Mutating an antibody Fv against an Imperialibacter SiaC family protein

The binder covers a mostly helical face of its target, a SiaC family regulatory phosphoprotein domain-containing protein from Imperialibacter. Hydrophobic side chains lie there beside a run of acidic ones. The structures and binding effects described here are all computed, and none has been measured.

Target: MEKVYIQATDYTPFVYFDPSTGLIELKGNSNPANSNSFYQKFIVELDEYVTHESGGLTANLSFHYFNTSSSKCIFNMLKKLHKMQEAGRCVTINWYYLEEDEEMREVGEDFSDILHMNFNFITIAA

Starting Fv: VH: QVQLVQSGAEVKKPGSSVKVSCKASGGTFSNSATSWVRQAPGQGLEWMGGIYELFGAANYAQKFQGRVTITADESTSTAYMELSSLRSEDTAVYYCARRGNRRDARWALGVWGQGTMVTVSS VL: QSVLTQPPSVSGAPGQRVTISCTGGNSNFELVGPVHWYQQLPGAAPKLLIYGSNKRPSGVPDRFSGSQSGTSASLAITGLQADDEADYYCQSWVKSVQRFFFGGGTQLTVL

Backbone model:
């Protein structure tokens, strides 16, 4: 398993995964031309972590925007974290959103409800 | 403005199944969740289940678990409800409805289809 | 018996005020979260009338109002009109089971 570090651009988010600490950070805008390709290395390393380790995981999710294909990738990532939680591993989800961004809050609540996972919803000042 | 248009009335025999469609038009729903609610003649509203269309995640009322299947086709903006092993007591008007977009309206059904009459008789 | 209980019928004369109650069931199912209200005119699909316990969608006159306290909610209609003759349903969504619950409905007659 390798650490994943992808620097943010105007169209793609910061992506950080540290398997040694069990930390995921996704931040910024997600509007890649091909979301499956953009997230592929991160998902491969996450899958290896889920399969070969027994540790927990903390995910800090701080999107300003993501497109439909990105939301499917994010949802599939969260499904993997849900499976970790079902297996008894400690999973913490921190969902950051601007206070005025009702839509971003609603997406997080939808994911939490669909997956039966508790999220920490954290406001960010404008 | 979003409108929900449902498929036409159906007459079915006991033991068969019915699949009702619900097409959204006149807008974009990025966070859409569609519910199915039925109403037997002279009776009240009964929630059957719903779906988060983008993710294909369906949830069902306990009474209908095992007999109802709710699906969606994002490319056509259409949700479907299929009810199997039909009985005469399944004779009802079947509505689709979508929730509101605001947080305080999140679990209210703000937009309704016109209804689809399904009659189950020999 | 439905999880949300409404009177089966209410009536009033034109210009009067009526209220329709919506109360949660026994201790196994309590009313949690906001109550929403629907009007169903004869032969029509239901229409959202009140959401979030006390808020009106655009186009709903202010003579329709809602309130909620504890396990009980109420719809009030003032200045009653003949066109208000309809069935009225309360509804809640219960997060712990992720299900929608409707009241049994109340038939309003305008005399």
């Amino acid at each position: 398993m390798e650490k994943v570090y992808i620097q943010a651009t105007d169209y793609t988010p910061f992506v950080y995964f540290d398997p040694s600490t069990g930390l995921i950070e996704l931040k910024g805008n997600s509007n890649p031309a091909n979301s499956n390709s953009f997230y592929q290395k991160f998902i491969v390393e996450l899958d290896e972590y889920v399969t070969h380790e027994s540790g927990g995981l903390t995910a800090n999710l701080s999107f300003h925007y993501f497109n439909t294909s990105s939301s499917k990738c994010i949802f599939n990532m969260l499904k993997k974290l849900h499976k970790m939680q079902e297996a008894g591993r400690c999973v913490t989800i921190n969902w950051y959103y601007l206070e005025e961004d009702e839509e971003m809050r609603e997406v997080g609540e939808d994911f939490s409800d669909i997956l039966h996972m508790n999220f920490n919803f954290i406001t960010i000042a404008a | 403005q979003v409108q929900l248009v449902q498929s036409g009335a159906e007459v079915k025999k006991p033991g068969s199944s019915v699949k009702v469609s619900c097409k959204a038009s006149g807008g974009t729903f990025s966070n859409s969740a569609t519910s199915w609610v039925r109403q037997a003649p002279g009776q009240g509203l009964e929630w059957m289940g719903g779906i988060y269309e983008l993710f294909g995640a369906a949830n069902y009322a306990q009474k209908f678990q095992g007999r109802v299947t709710i699906t969606a086709d994002e490319s056509t903006s259409t949700a479907y409800m299929e009810l199997s092993s039909l009985r005469s007591e399944d004779t009802a008007v079947y509505y689709c409805a979508r929730r509101g977009n605001r947080r305080d309206a999140r679990w209210a059904l703000g937009v309704w289809g016109q209804g689809t009459m399904v009659t189950v008789s020999s | 018996q439905s999880v949300l209980t409404q009177p089966p019928s209410v009536s009033g004369a034109p210009g009067q005020r009526v209220t329709i109650s919506c109360t949660g069931g026994n201790s196994n199912f309590e009313l949690v979260g906001p109550v929403h209200w629907y009007q169903q005119l004869p032969g029509a699909a239901p229409k959202l009338l009140i959401y979030g316990s006390n808020k009106r969608p655009s186009g709903v006159p202010d003579r329709f109002s809602g309130s909620q306290s504890g396990t009980s909610a109420s719809l009030a209609i003032t200045g009653l009109q003949a066109d208000d003759e309809a069935d009225y349903y309360c509804q809640s969504w219960v997060k712990s089971v992720q299900r929608f619950f409707f009241g049994g409905g109340t038939q309003l007659t305008v005399l």

Numbering is sequential along each chain. Binder residues are marked VH or VL, and unmarked residues belong to the target. Initially, VH Tyr52, Leu54, Phe55 and Ala57 in CDR-H2 cover a patch including Thr68, Phe75, Phe111 and Ile114, while VH Arg99, VH Arg106 and VL Lys95 pair with acidic residues. Each candidate is compared with the parent, the best design so far.

With VL Q98N, predicted affinity falls sharply. In CDR-L3, the glutamine hydrogen bonds to His116 and the backbone of Asp113. Asparagine has the same amide but is one carbon shorter and only grazes them, so reach seems to matter. The salt bridge from framework VH Glu74 to Lys72 also disappears.

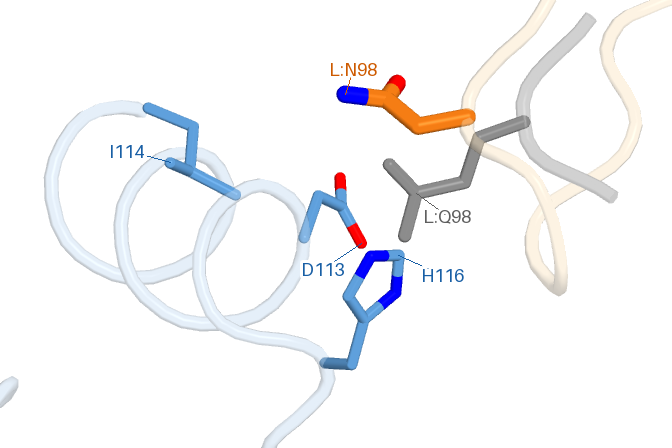
VL Q98N beside Asp113, Ile114 and His116, with the old side chain gray, the new one orange and target residues blue. In every panel, a dashed line is a polar contact in that particular model; some don't hold up in repeat predictions, and the text doesn't count them.

As for VH R106H, this candidate is predicted to bind far more loosely. The CDR-H3 arginine forms salt bridges with Glu106, Asp110 and Asp113 and hydrogen bonds to the Glu106 backbone. Histidine, shorter and mostly uncharged, keeps no stable contact with this acidic stretch.

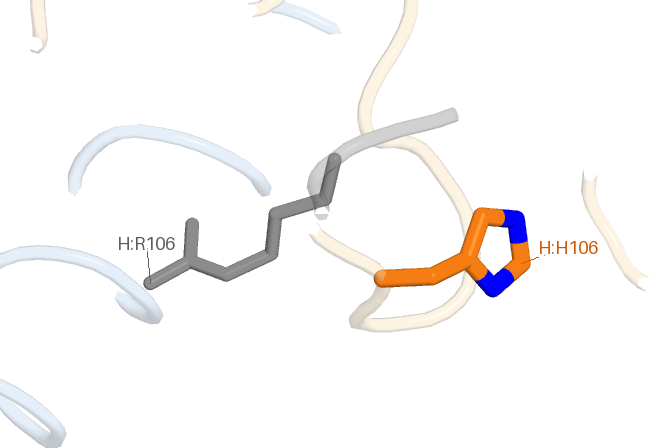
VH R106H, with the old binder laid onto the new pose and no target residue close enough to draw.

Between the parent and VH R102G, the better predicted binder is the variant, which becomes the parent. Arginine and glycine alike only brush Glu102 and Glu106, and VH Arg106 actually loses its Asp113 salt bridge. The contacts don't explain the gain, though glycine may let CDR-H3 settle more comfortably.

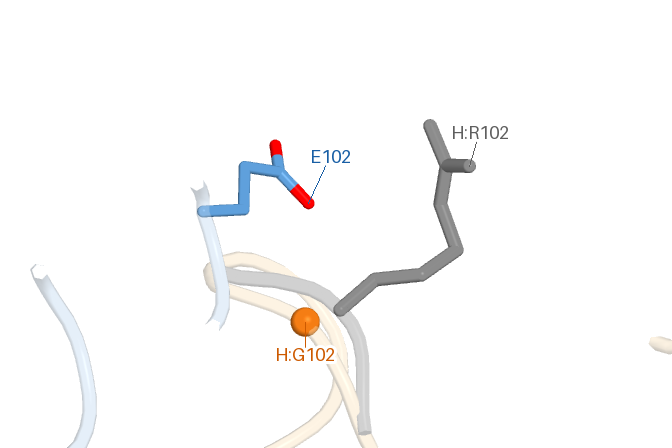
VH R102G near target Glu102.

When it comes to VH L54I, modelled binding gets worse. Leucine rests against Thr68 and Lys72, whereas isoleucine keeps only Thr68, and VH Ala57 slips off Ile114. Branching nearer the backbone probably fits this spot less well.

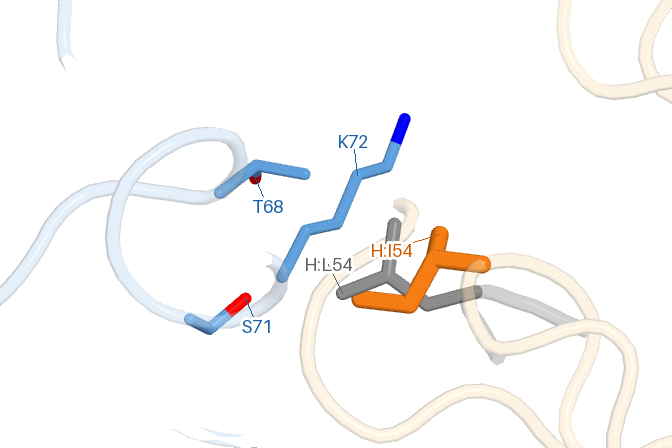
VH L54I with target Thr68, Ser71 and Lys72.

With VH Y52G/F55E, computed affinity drops steeply. In the parent, the tyrosine lies against Asp110 and Ile114, and the phenylalanine against Ser71, Phe75 and Phe111. The candidate cannot be placed reliably, so its contacts are unknown. Removing both rings and bringing a charge to a hydrophobic patch is a plausible cause, but the mutations' shares can't be separated.

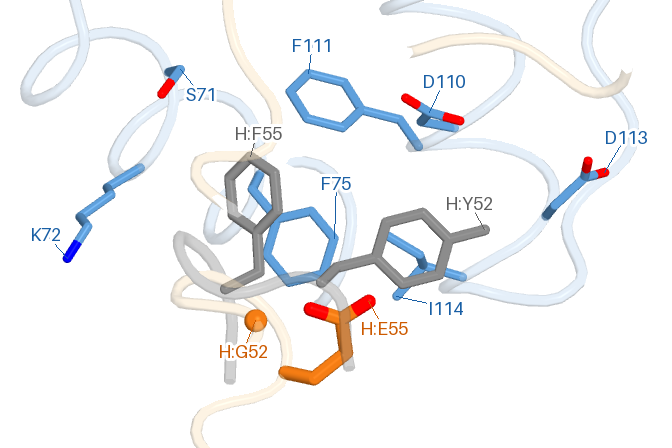
VH Y52G/F55E with target Ser71, Lys72, Phe75, Asp110, Phe111, Asp113 and Ile114.

For VH W107H, the prediction is binding much like the parent's, so the tryptophan stays. Either ring only skims Asp113, which suggests this CDR-H3 position contributes little directly. VH Arg106 regains its Asp113 salt bridge without evident benefit.

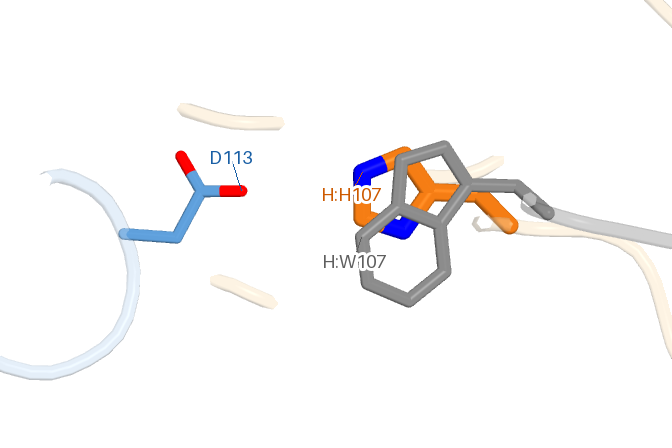
VH W107H near target Asp113.

Of the parent and VH L54Y/W107V, the parent is by far the better predicted binder. The tyrosine leaves leucine's site on Thr68 and Lys72 to contact Val107 and hydrogen bond to Asp110. The valine makes no lasting contact, and VL Gln98 loses its bond to His116. Rearranged CDR-H2 packing may be responsible, though neither mutation is tested alone.

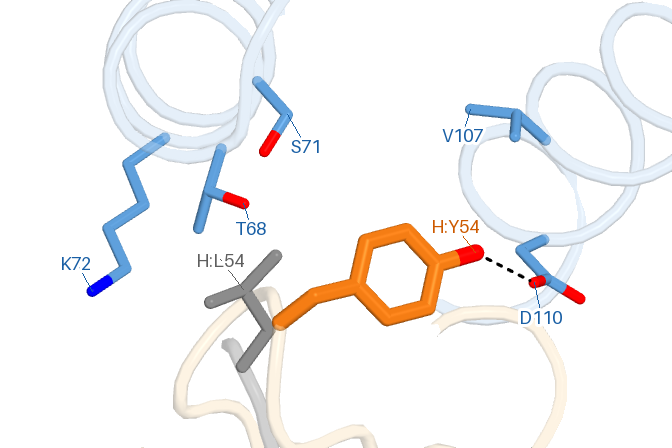
VH L54Y with target Thr68, Ser71, Lys72, Val107 and Asp110.

Turning to VH R103K, predicted binding stays about where it was, and the parent is kept. The CDR-H3 arginine sits close to the like-charged Arg105. The lysine variant gains a hydrogen bond from its backbone to Glu106, but still carries a positive charge.

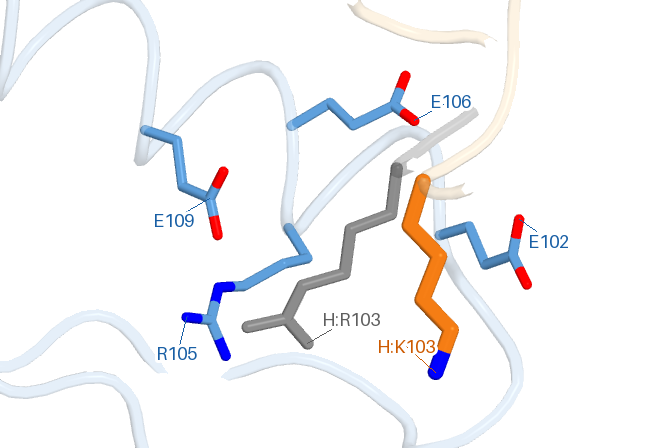
VH R103K among target Glu102, Arg105, Glu106 and Glu109.

With VH R103G, predicted affinity rises, and this becomes the parent, retaining VH R102G. Glycine makes the same backbone bond to Glu106 as lysine, so that bond alone is an unlikely explanation. Shedding the positive side chain near Arg105, or gaining flexibility, fits both results better.

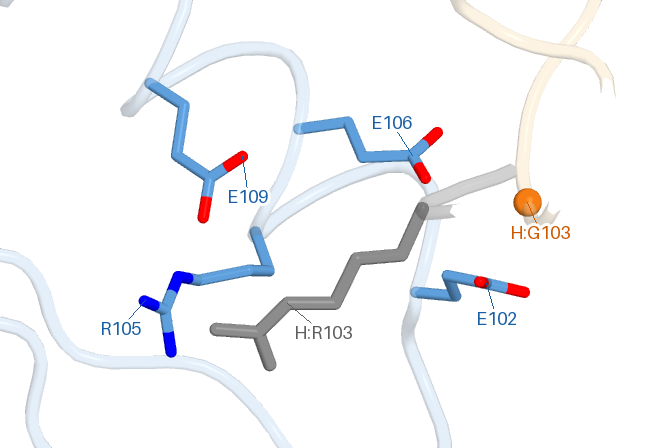
VH R103G among target Glu102, Arg105, Glu106 and Glu109.

As for VH N31R, the candidate is expected to bind much more weakly. In the current parent, this CDR-H1 asparagine hydrogen bonds to Glu103. Arginine bonds to the Phe66 backbone instead, while VH Leu54 and VH Glu74 both lose Lys72 and VH Ala57 loses Ile114. The longer side chain seems to disturb its neighbors.

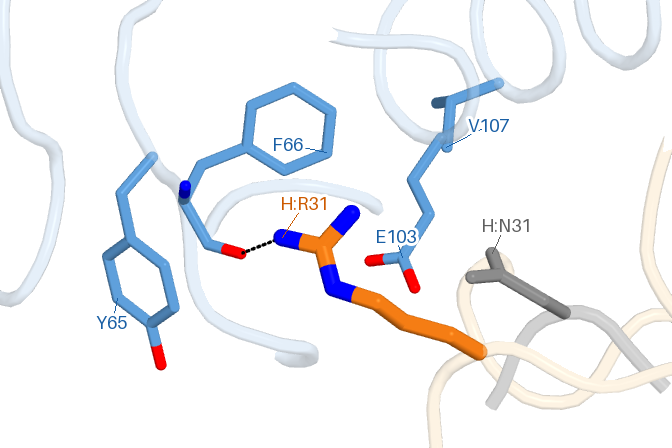
VH N31R with target Tyr65, Phe66, Glu103 and Val107.

Between the parent and VH L54Q, the parent is the better predicted binder. Glutamine trades leucine's packing against Thr68 and Lys72 for hydrogen bonds to Ser71 and the Thr68 backbone. These apparently don't repay the lost nonpolar contact.

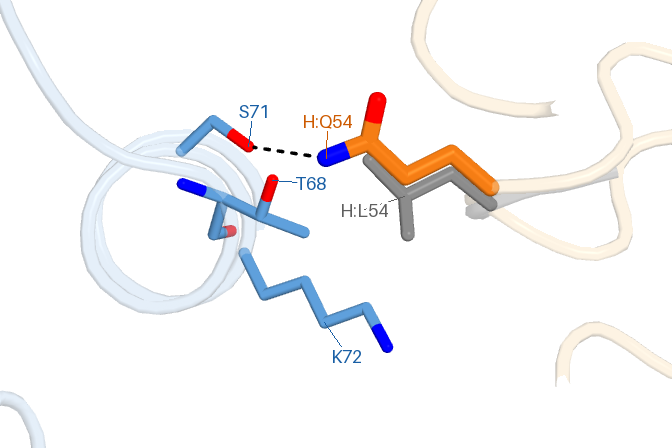
VH L54Q with target Thr68, Ser71 and Lys72.

When it comes to VH S30F/L54F, computed binding gets worse. The CDR-H1 serine hardly reaches Thr68, while its replacement contacts Ser71 and Val107. VH Phe54 keeps leucine's partners, Thr68 and Lys72. The contacts don't explain the decline; the added rings may crowd the site, but neither can be singled out.

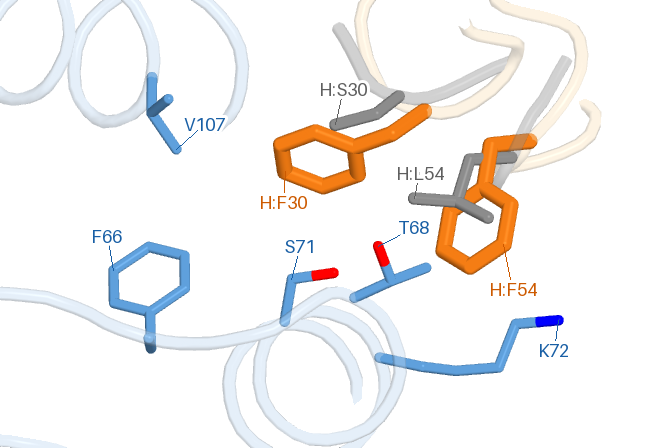
VH S30F/L54F with target Phe66, Thr68, Ser71, Lys72 and Val107.

With VH F55L, predicted affinity falls a long way. Leucine still touches Phe75 and Phe111 but loses phenylalanine's contact with Ser71. Hydrophobicity alone seems insufficient here, and a broad, flat ring probably fills the site better.

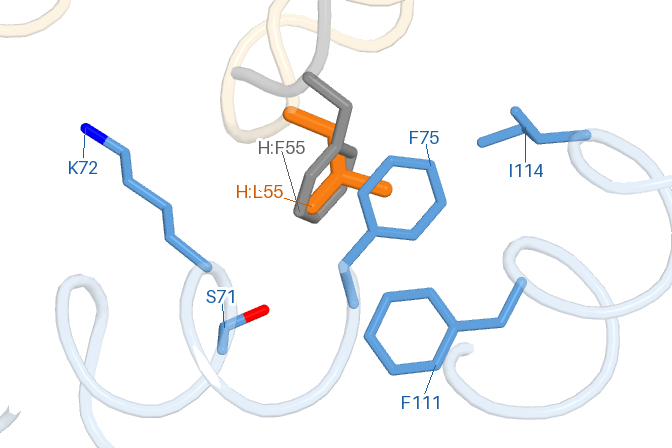
VH F55L with target Ser71, Lys72, Phe75, Phe111 and Ile114.

For VH S30I/F55Y, the prediction is tighter binding, and both mutations are kept. Where serine only grazes Thr68, isoleucine nestles against Phe66, Thr68, Ser71 and Val107. Tyrosine preserves the ring's contacts with Ser71, Phe75 and Phe111 and adds a hydrogen bond to Ser71. Both changes look helpful, but neither is isolated.

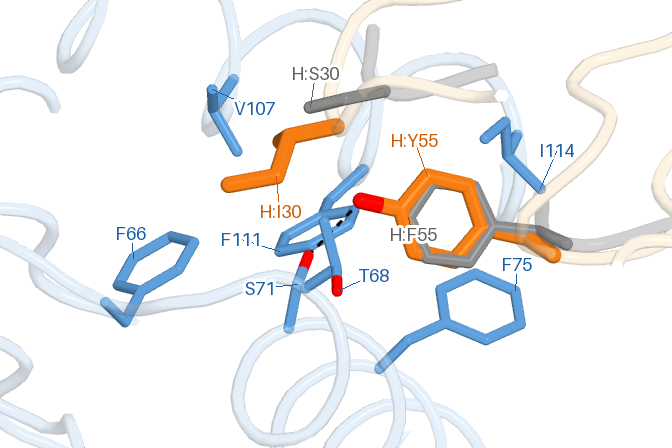
VH S30I/F55Y with target Phe66, Thr68, Ser71, Phe75, Val107, Phe111 and Ile114.

The best design overall is VH S30I/F55Y/R102G/R103G with VL unchanged. It has a confidently modelled interface and is predicted to bind far better than the starting Fv.

Final Fv: VH: QVQLVQSGAEVKKPGSSVKVSCKASGGTFINSATSWVRQAPGQGLEWMGGIYELYGAANYAQKFQGRVTITADESTSTAYMELSSLRSEDTAVYYCARRGNGGDARWALGVWGQGTMVTVSS VL: QSVLTQPPSVSGAPGQRVTISCTGGNSNFELVGPVHWYQQLPGAAPKLLIYGSNKRPSGVPDRFSGSQSGTSASLAITGLQADDEADYYCQSWVKSVQRFFFGGGTQLTVL

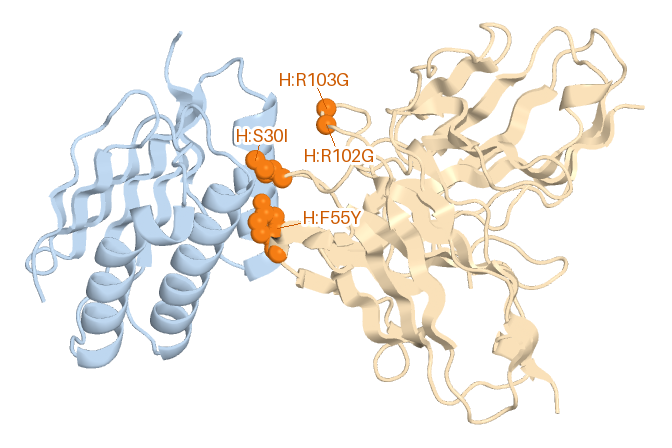
The final complex, with the target pale blue, the binder pale orange and side chains that differ from the start as orange spheres.

For this target, the predictions favor an aromatic ring at VH 55 against Phe75 and Phe111, and leucine at VH 54 against Thr68 and Lys72. The best combination pairs tyrosine at VH 55 with isoleucine at VH 30, and retains VH Tyr52 over Asp110 and Ile114. On the polar side, they favor a long, positive arginine at VH 106 and glutamine's reach at VL 98. The salt bridges from VH Glu74, VH Arg99 and VL Lys95 persist, though those positions are never varied.

Despite the acidic surface, positive charge is not favored everywhere: glycine does better than arginine at VH 102 and 103, and asparagine does much better at VH 31. The predictions argue against shortening VH Arg106 or VL Gln98, removing the ring at VH 55, or trading the snug fit of VH Leu54 for a different shape or extra hydrogen bonds.